# Editing a helical minibinder against PleD

A proline, flanked by a lysine and a leucine, sits in a loop of our target, the response regulator PleD from Pseudomonadota. Its ring offers a small, rigid, nonpolar surface close to a helix that mixes greasy and polar side chains.

Target sequence: MTIPKKILITDDDPINRKLVESLLKPNGYDIRSVESGQAALDAVDFDPPDLILLDLMMPGMDGFEVVRRLKADAATGRIPIVMLTALDDDGSRARLTSAGISVILTKPLDRWALQGCINQLLGGCHGIE

Starting minibinder, 78 residues: SAGRRRYLQARAASLAKILAVKSKEKLKEGTAKAKEQTIKLAHYSQLIEVLPEQGDASDETEGDVDRLESEMDFFFNN

Computed backbone of the complex, before any changes:
Amino acid sequence: MTIPKKILITDDDPINRKLVESLLKPNGYDIRSVESGQAALDAVDFDPPDLILLDLMMPGMDGFEVVRRLKADAATGRIPIVMLTALDDDGSRARLTSAGISVILTKPLDRWALQGCINQLLGGCHGIE
Amino acid sequence: SAGRRRYLQARAASLAKILAVKSKEKLKEGTAKAKEQTIKLAHYSQLIEVLPEQGDASDETEGDVDRLESEMDFFFNN
């Protein structure tokens, strides 16, 4: 019996949340979505996910601050974070890399890149048939 | 139903082709606002395309396609 991997989606745009949920639905993940950085921190504290999809530019608490807070706590710092950004300049990428983010996806999202990076980060392990 | 799903898939595919071409043209303009709008339209187009694929052929989905088509007409023909 396999418990589905939990993915937390953080994005202030409801279309983006619904898009990511729909793109990942066939993979059988346990998907939750929130609309703000603070809500993401609260959700991680309440029920830690196996992976976080995190939008960079959000009103109030942005993705940089969320990453900073998650990485500052050893209990949450190990959760893989996939950053979603409209910014594709070297400065933003360097800043995210320095913060410890290993995966950055540029908007508009590529369905295959999204599914592939999540599968790789979660280390899918299928039984031998 | 299968007929409604096929109708929405065909409509979504047509819109996605139009949006792909216009998104590339919009990116050439190079303004931050144009890039932001292009990304929003690309995500909306993907959503419309994938929702019928996942079996969600609701009245809400058809309404979203109608609104996107109207917004696209206004945005690109103004």
């Amino acid at each position: 019996m396999t418990i589905p991997k939990k993915i937390l989606i953080t994005d202030d745009d409801p279309i983006n949340r619904k898009l990511v949920e729909s793109l990942l639905k066939p993979n059988g993940y346990d998907i939750r979505s929130v609309e703000s950085g603070q809500a993401a921190l609260d959700a991680v504290d309440f029920d830690p996910p196996d992976l976080i999809l995190l939008d960079l530019m959000m009103p109030g608490m942005d993705g940089f601050e969320v990453v900073r807070r998650l990485k500052a706590d050893a209990a949450t710092g190990r959760i893989p974070i996939v950053m979603l950004t409209a910014l594709d300049d070297d400065g933003s990428r360097a800043r995210l890399t320095s913060a410890g983010i290993s995966v950055i996806l540029t908007k508009p999202l590529d369905r295959w890149a999204l599914q592939g990076c999540i599968n790789q980060l979660l280390g899918g392990c299928h039984g031998i048939e | 139903s299968a007929g409604r799903r096929r109708y929405l898939q065909a409509r979504a595919a047509s819109l996605a082709k139009i949006l792909a071409v216009k998104s590339k043209e919009k990116l050439k303009e190079g303004t931050a606002k144009a890039k932001e709008q292009t990304i929003k339209l690309a995500h909306y187009s993907q959503l419309i395309e994938v929702l019928p694929e996942q079996g969600d052929a609701s009245d809400e989905t058809e309404g979203d396609v109608d609104r996107l088509e109207s917004e696209m007409d206004f945005f690109f023909n103004n």

All structures here, and the effect of every edit, are computed predictions rather than measurements. Each variant is made from the working design, the best so far, and compared with it. We begin with a binder that cannot be placed on the target with confidence.

## Y44->N

With Y44->N, the binder is predicted to hold the target more loosely. The edit trades an aromatic ring on binder helix 2 for a short amide. Neither version has a reliable pose, so contacts cannot explain the loss.

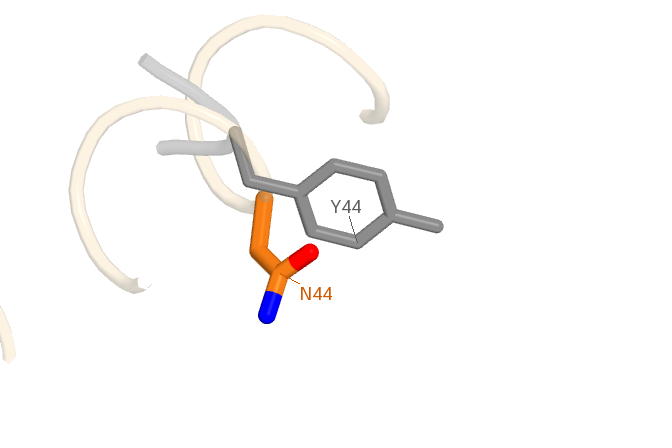
Y44->N, with the old binder laid onto the new pose, the old side chain gray and the new one orange; target residues, blue in close-ups, are too distant to appear. Here and below, any dashes link polar atoms that lie close in one sampled model; the discussion ignores those that don't recur across predictions.

## H43->F

Upon H43->F, the complex is expected to form less readily. Phenylalanine keeps a ring at this helix 2 position but gives up histidine's hydrogen-bonding nitrogens. That might matter, although the docking is too uncertain to identify a partner for them.

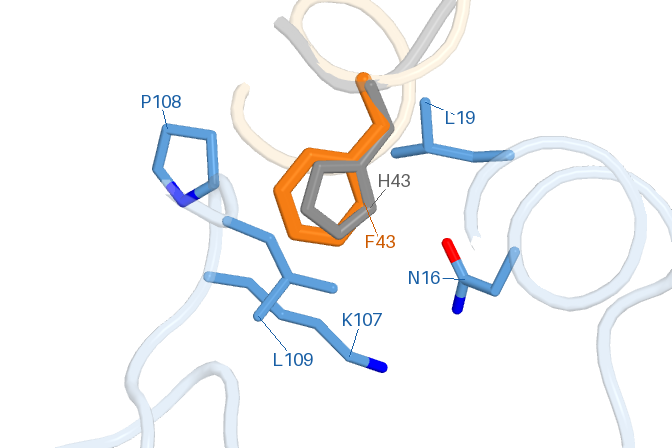
H43->F with target N16, L19, K107, P108 and L109.

## H43->Y

Predicted binding after H43->Y is reduced. Tyrosine does offer a polar group, but at the tip of a longer side chain, and the pose remains unresolved. An aromatic ring alone seems not to replace histidine here.

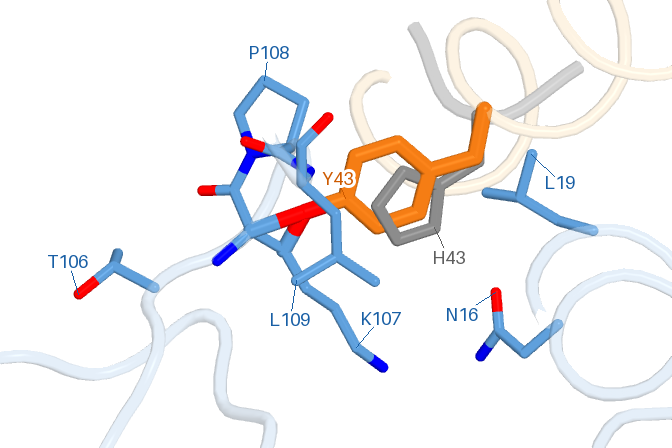
H43->Y with target N16, L19 and T106 through L109.

## I39->L + Q46->N + E53->Q

Between the working design and I39->L + Q46->N + E53->Q, the better predicted binder is the working design. These helix 2 edits move a branch point, shorten an amide and remove a charge. Without a dependable pose, we cannot tell which does the harm.

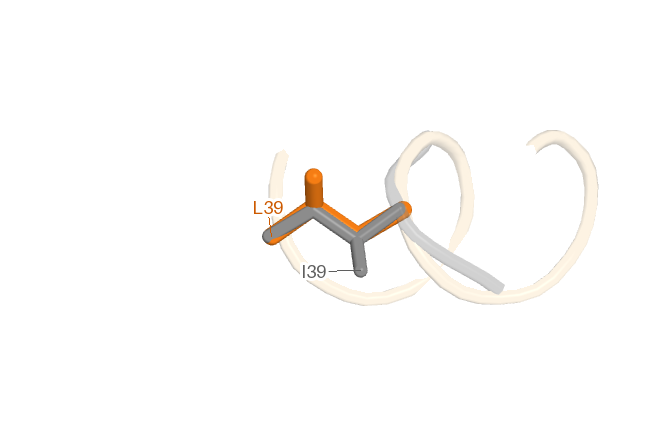
I39->L, with the old binder overlaid on the new pose and no target residue near enough to draw.

## Y44->A + L47->Q + V50->F

The Y44->A + L47->Q + V50->F variant is modelled as binding more loosely. Helix 2 loses a ring at one position, turns polar at another and gains bulk at the third. The binder still finds no definite placement, and the effects cannot be separated.

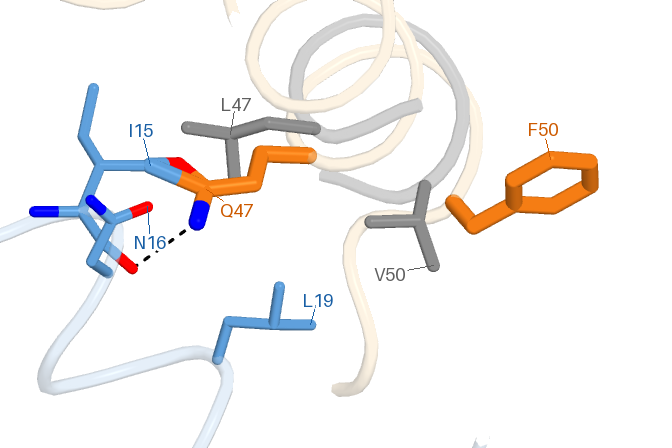
L47->Q + V50->F near target I15, N16 and L19, with the old binder overlaid on the new pose.

## H43->V + Q46->I + Q54->L

With H43->V + Q46->I + Q54->L, the complex is predicted to form less readily. All three edits replace polar side chains on helix 2 with aliphatic ones, yet the docking stays uncertain. Simply making this helix greasier appears insufficient.

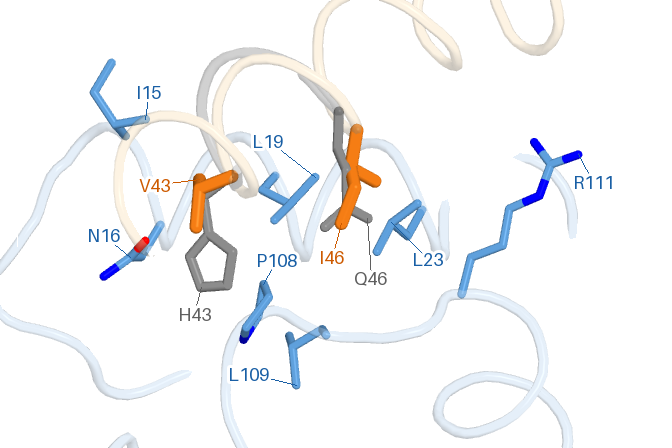
H43->V + Q46->I with target residues including N16, L19, L23 and P108.

## I39->V + H43->N + L47->A

Computed binding falls after I39->V + H43->N + L47->A. Each edit shrinks a helix 2 side chain, which could leave less surface to bury, but there is no trustworthy pose to check that against. The starting sequence remains the working design.

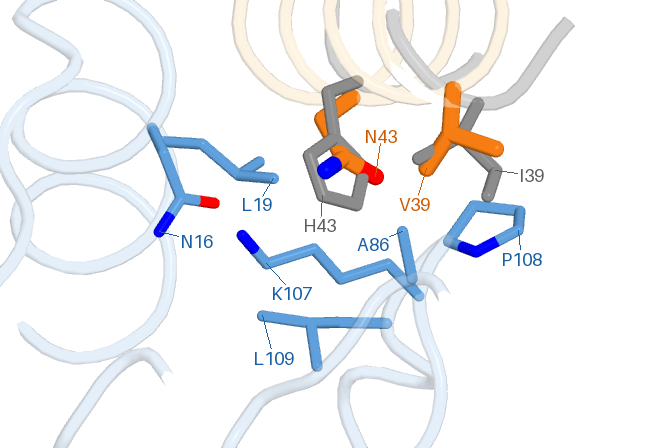
I39->V + H43->N with target N16, L19, A86 and K107 through L109.

## Q46->L

Of the working design and the Q46->L variant, the variant is by far the better predicted binder. A well-defined pose now appears, with L46 on binder helix 2 resting against target L19 and L23. Burying glutamine's amide against those leucines would cost it water without supplying a hydrogen-bond partner, so leucine probably suits the patch much better. The edit is carried forward.

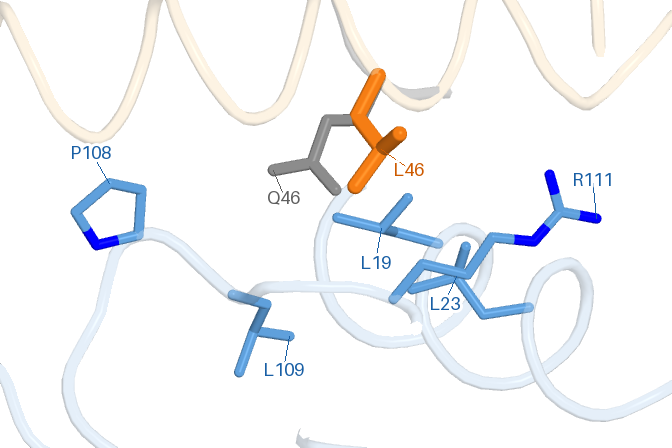
Q46->L with target L19, L23, P108, L109 and R111.

## V50->A

V50->A gives a looser predicted hold on the target. Binder V50, one turn along from L46, only grazes target S22, L23 and R111, and alanine no longer reaches R111. Elsewhere, binder L46 loses its packing against target L23, and the salt bridges from binder K40 to target D13 and binder E53 to target R111 disappear. Valine's bulk may help seat its neighbours.

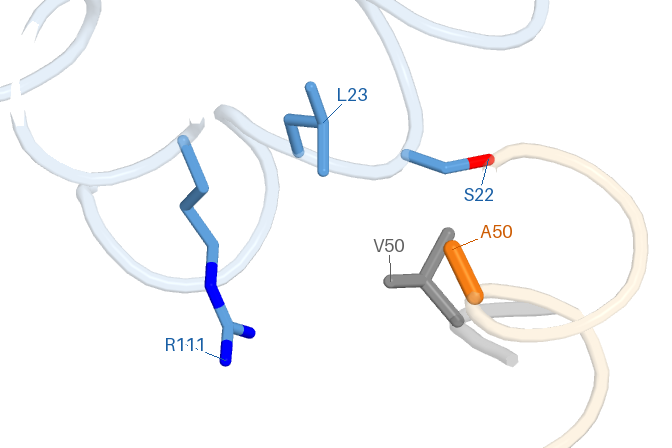
V50->A with target S22, L23 and R111.

## V50->T

Upon V50->T, the modelled complex forms less readily. Threonine has nearly valine's shape, with a hydroxyl in place of a methyl, and keeps the same glancing contacts. The losses lie farther off: binder K40 no longer pairs with target D13, and binder Q54 and D64 stop packing against target K25 and K18, respectively. A small shift in pose may be responsible.

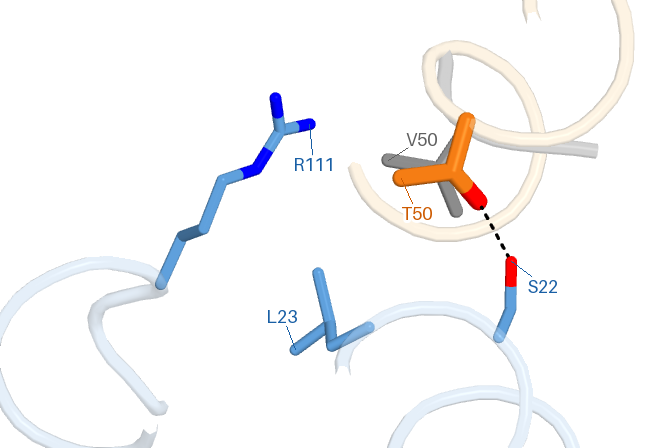
V50->T with target S22, L23 and R111.

## H43->V + E60->D + E71->D

Predicted binding drops sharply after H43->V + E60->D + E71->D, and the defined pose is lost. In the working design, binder H43 nestles among target L19, K107, P108 and L109, hydrogen bonding to N16 and the L109 backbone. Valine's side chain can make neither bond.

On binder helix 3, E60 forms a salt bridge with target K18 and E71 leans on target I15, and the shorter aspartates might not reach. Histidine is the natural suspect, but this variant does not isolate it.

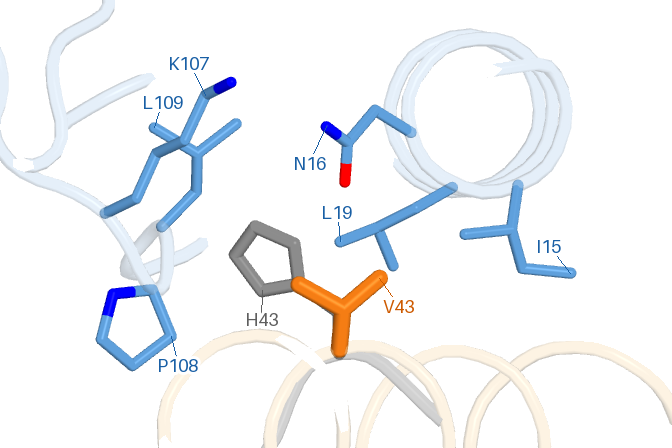
H43->V with target I15, N16, L19 and K107 through L109.

## R67->K

Set against R67->K, the working design is the better predicted binder. R67 on binder helix 3 just brushes target P14, while lysine keeps the charge but makes no lasting contact. Binder K40 loses its bridge to target D13, and binder D64 and E71 lose their packing against target K18 and I15. The effect seems indirect, perhaps through how helix 3 sits.

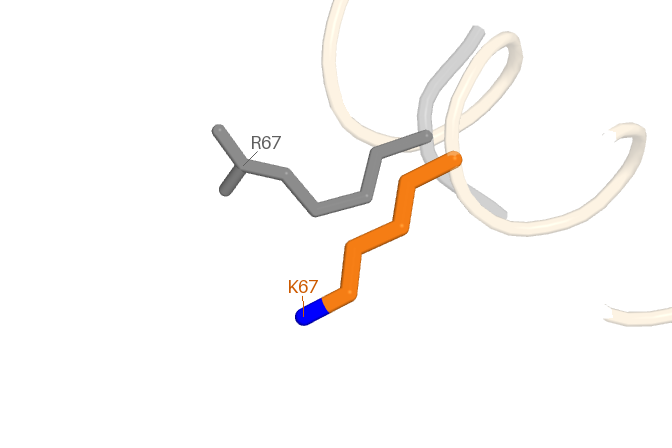
R67->K, with the old binder overlaid on the new pose and no target residue within drawing range.

## V21->E + H43->N + T61->V

The V21->E + H43->N + T61->V variant is predicted to bind far more loosely, and it can no longer be docked reliably. Binder V21 on helix 1 and T61 on helix 3 have no persistent target contacts in the working design, so suspicion again falls on H43. Asparagine can hydrogen bond but lacks the ring's reach and packing surface. The other edits could also disturb the binder's own fold.

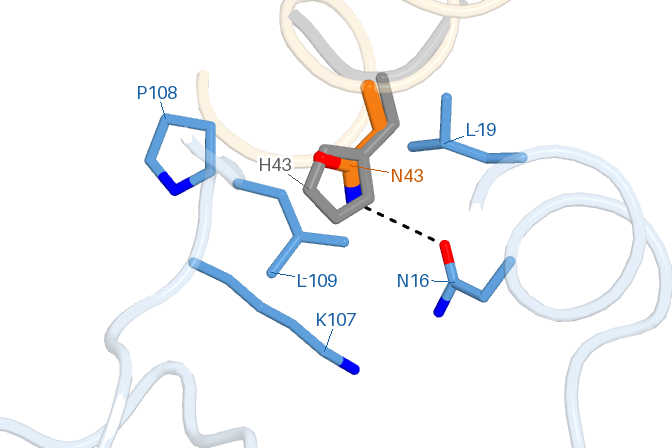
H43->N with target N16, L19, K107, P108 and L109.

## D64->F

With D64->F, the complex is expected to form about as readily as before. D64 on binder helix 3 both packs against target K18 and pairs with its charge, whereas phenylalanine keeps only the packing. Also gone are the binder's K40 bridge to target D13, Q54 hydrogen bond to target S22 and E71 contact with target I15. Either these contribute little or the ring compensates. The working design keeps D64.

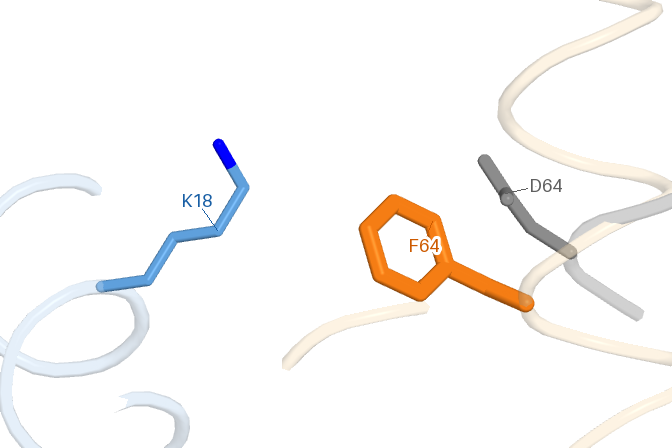
D64->F beside target K18, with the old binder overlaid on the new pose.

## Q54->S

Computed binding after Q54->S is essentially unchanged. Q54 on binder helix 2 hydrogen bonds to target S22 and lies against S22 and K25, while the shorter serine retains only the S22 packing. Glutamine's extra reach seems to add little, but serine brings no clear gain and is not adopted.

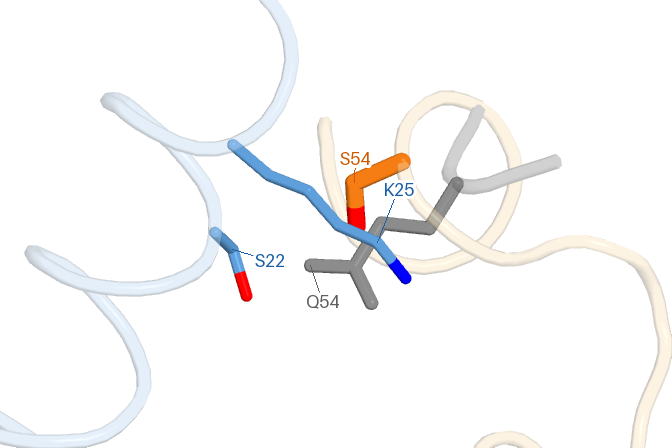
Q54->S with target S22 and K25.

## V50->T + P52->L + E69->Q

Of the working design and V50->T + P52->L + E69->Q, the variant is the much better predicted binder, and all three edits are kept. Binder T50 now packs against target S22 and L23, which valine only skims. Binder Q54 moves its hydrogen bond to the backbone of target S22 and leaves K25, and the binder's K40 bridge to target D13 is lost.

Neither position 52 on helix 2 nor position 69 on helix 3 steadily touches the target, before or after. Yet V50->T alone is unfavorable, so one or both companions must matter. Replacing proline, which lacks the backbone NH a helix needs, plausibly regularizes helix 2, though the charge removed at 69 may contribute too.

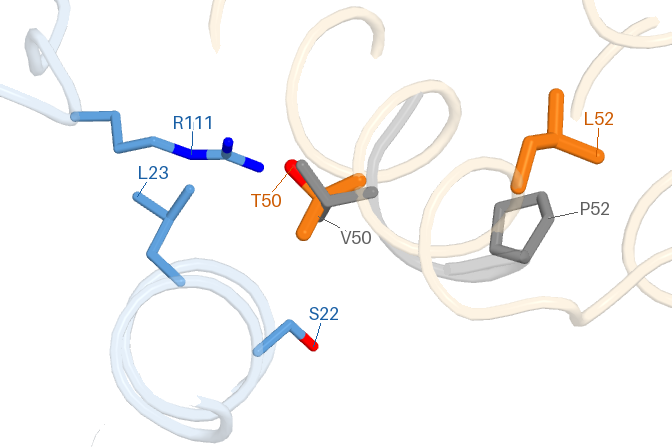
V50->T + P52->L with target S22, L23 and R111.

## The design with Q46->L + V50->T + P52->L + E69->Q

The best design overall carries these four edits. It has a confidently modelled interface and is predicted to bind far better than the start.

Final sequence: SAGRRRYLQARAASLAKILAVKSKEKLKEGTAKAKEQTIKLAHYSLLIETLLEQGDASDETEGDVDRLQSEMDFFFNN

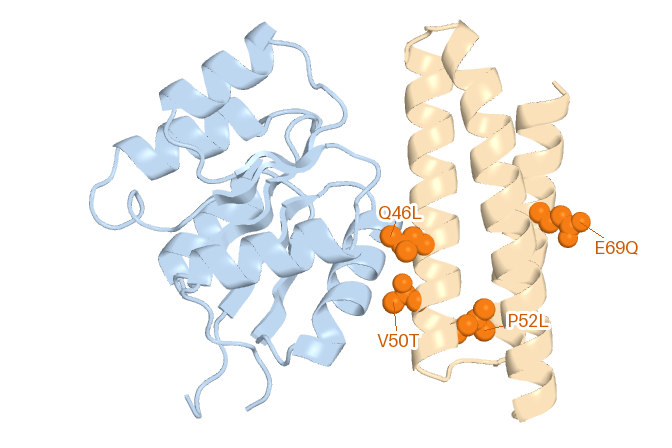
The whole final complex, with the target pale blue, the binder pale orange and side chains that differ from the start as orange spheres.

## What PleD wants from a binder

The predictions favor a helix that spans the target's L19 and L23 patch and its P108 loop. The clearest preference is leucine over glutamine at binder position 46, facing those target leucines. Around it, binder L47 covers target K18 and L19, binder I39 meets target K107 and P108, and binder A42 sits against that proline.

At binder position 43 they favor histidine, which combines ring packing with hydrogen bonds to target N16 and the L109 backbone. Phenylalanine and tyrosine each fare worse, as does every combination containing valine or asparagine there. Position 50 seems to suit a small branched side chain rather than alanine, with threonine favored only in the company of L52 and Q69.

Polar contacts line the edges: binder K35 reaches target D88 and the A86 backbone, binder E53 pairs with target R111, and binder Q54 bonds to the backbone of target S22. Their separate contributions in this design are untested, while the bridge to target D13 looks dispensable. The predictions argue against a polar side chain at 46, against replacing H43 or trimming position 50, and, less certainly, against a proline within the binding helix.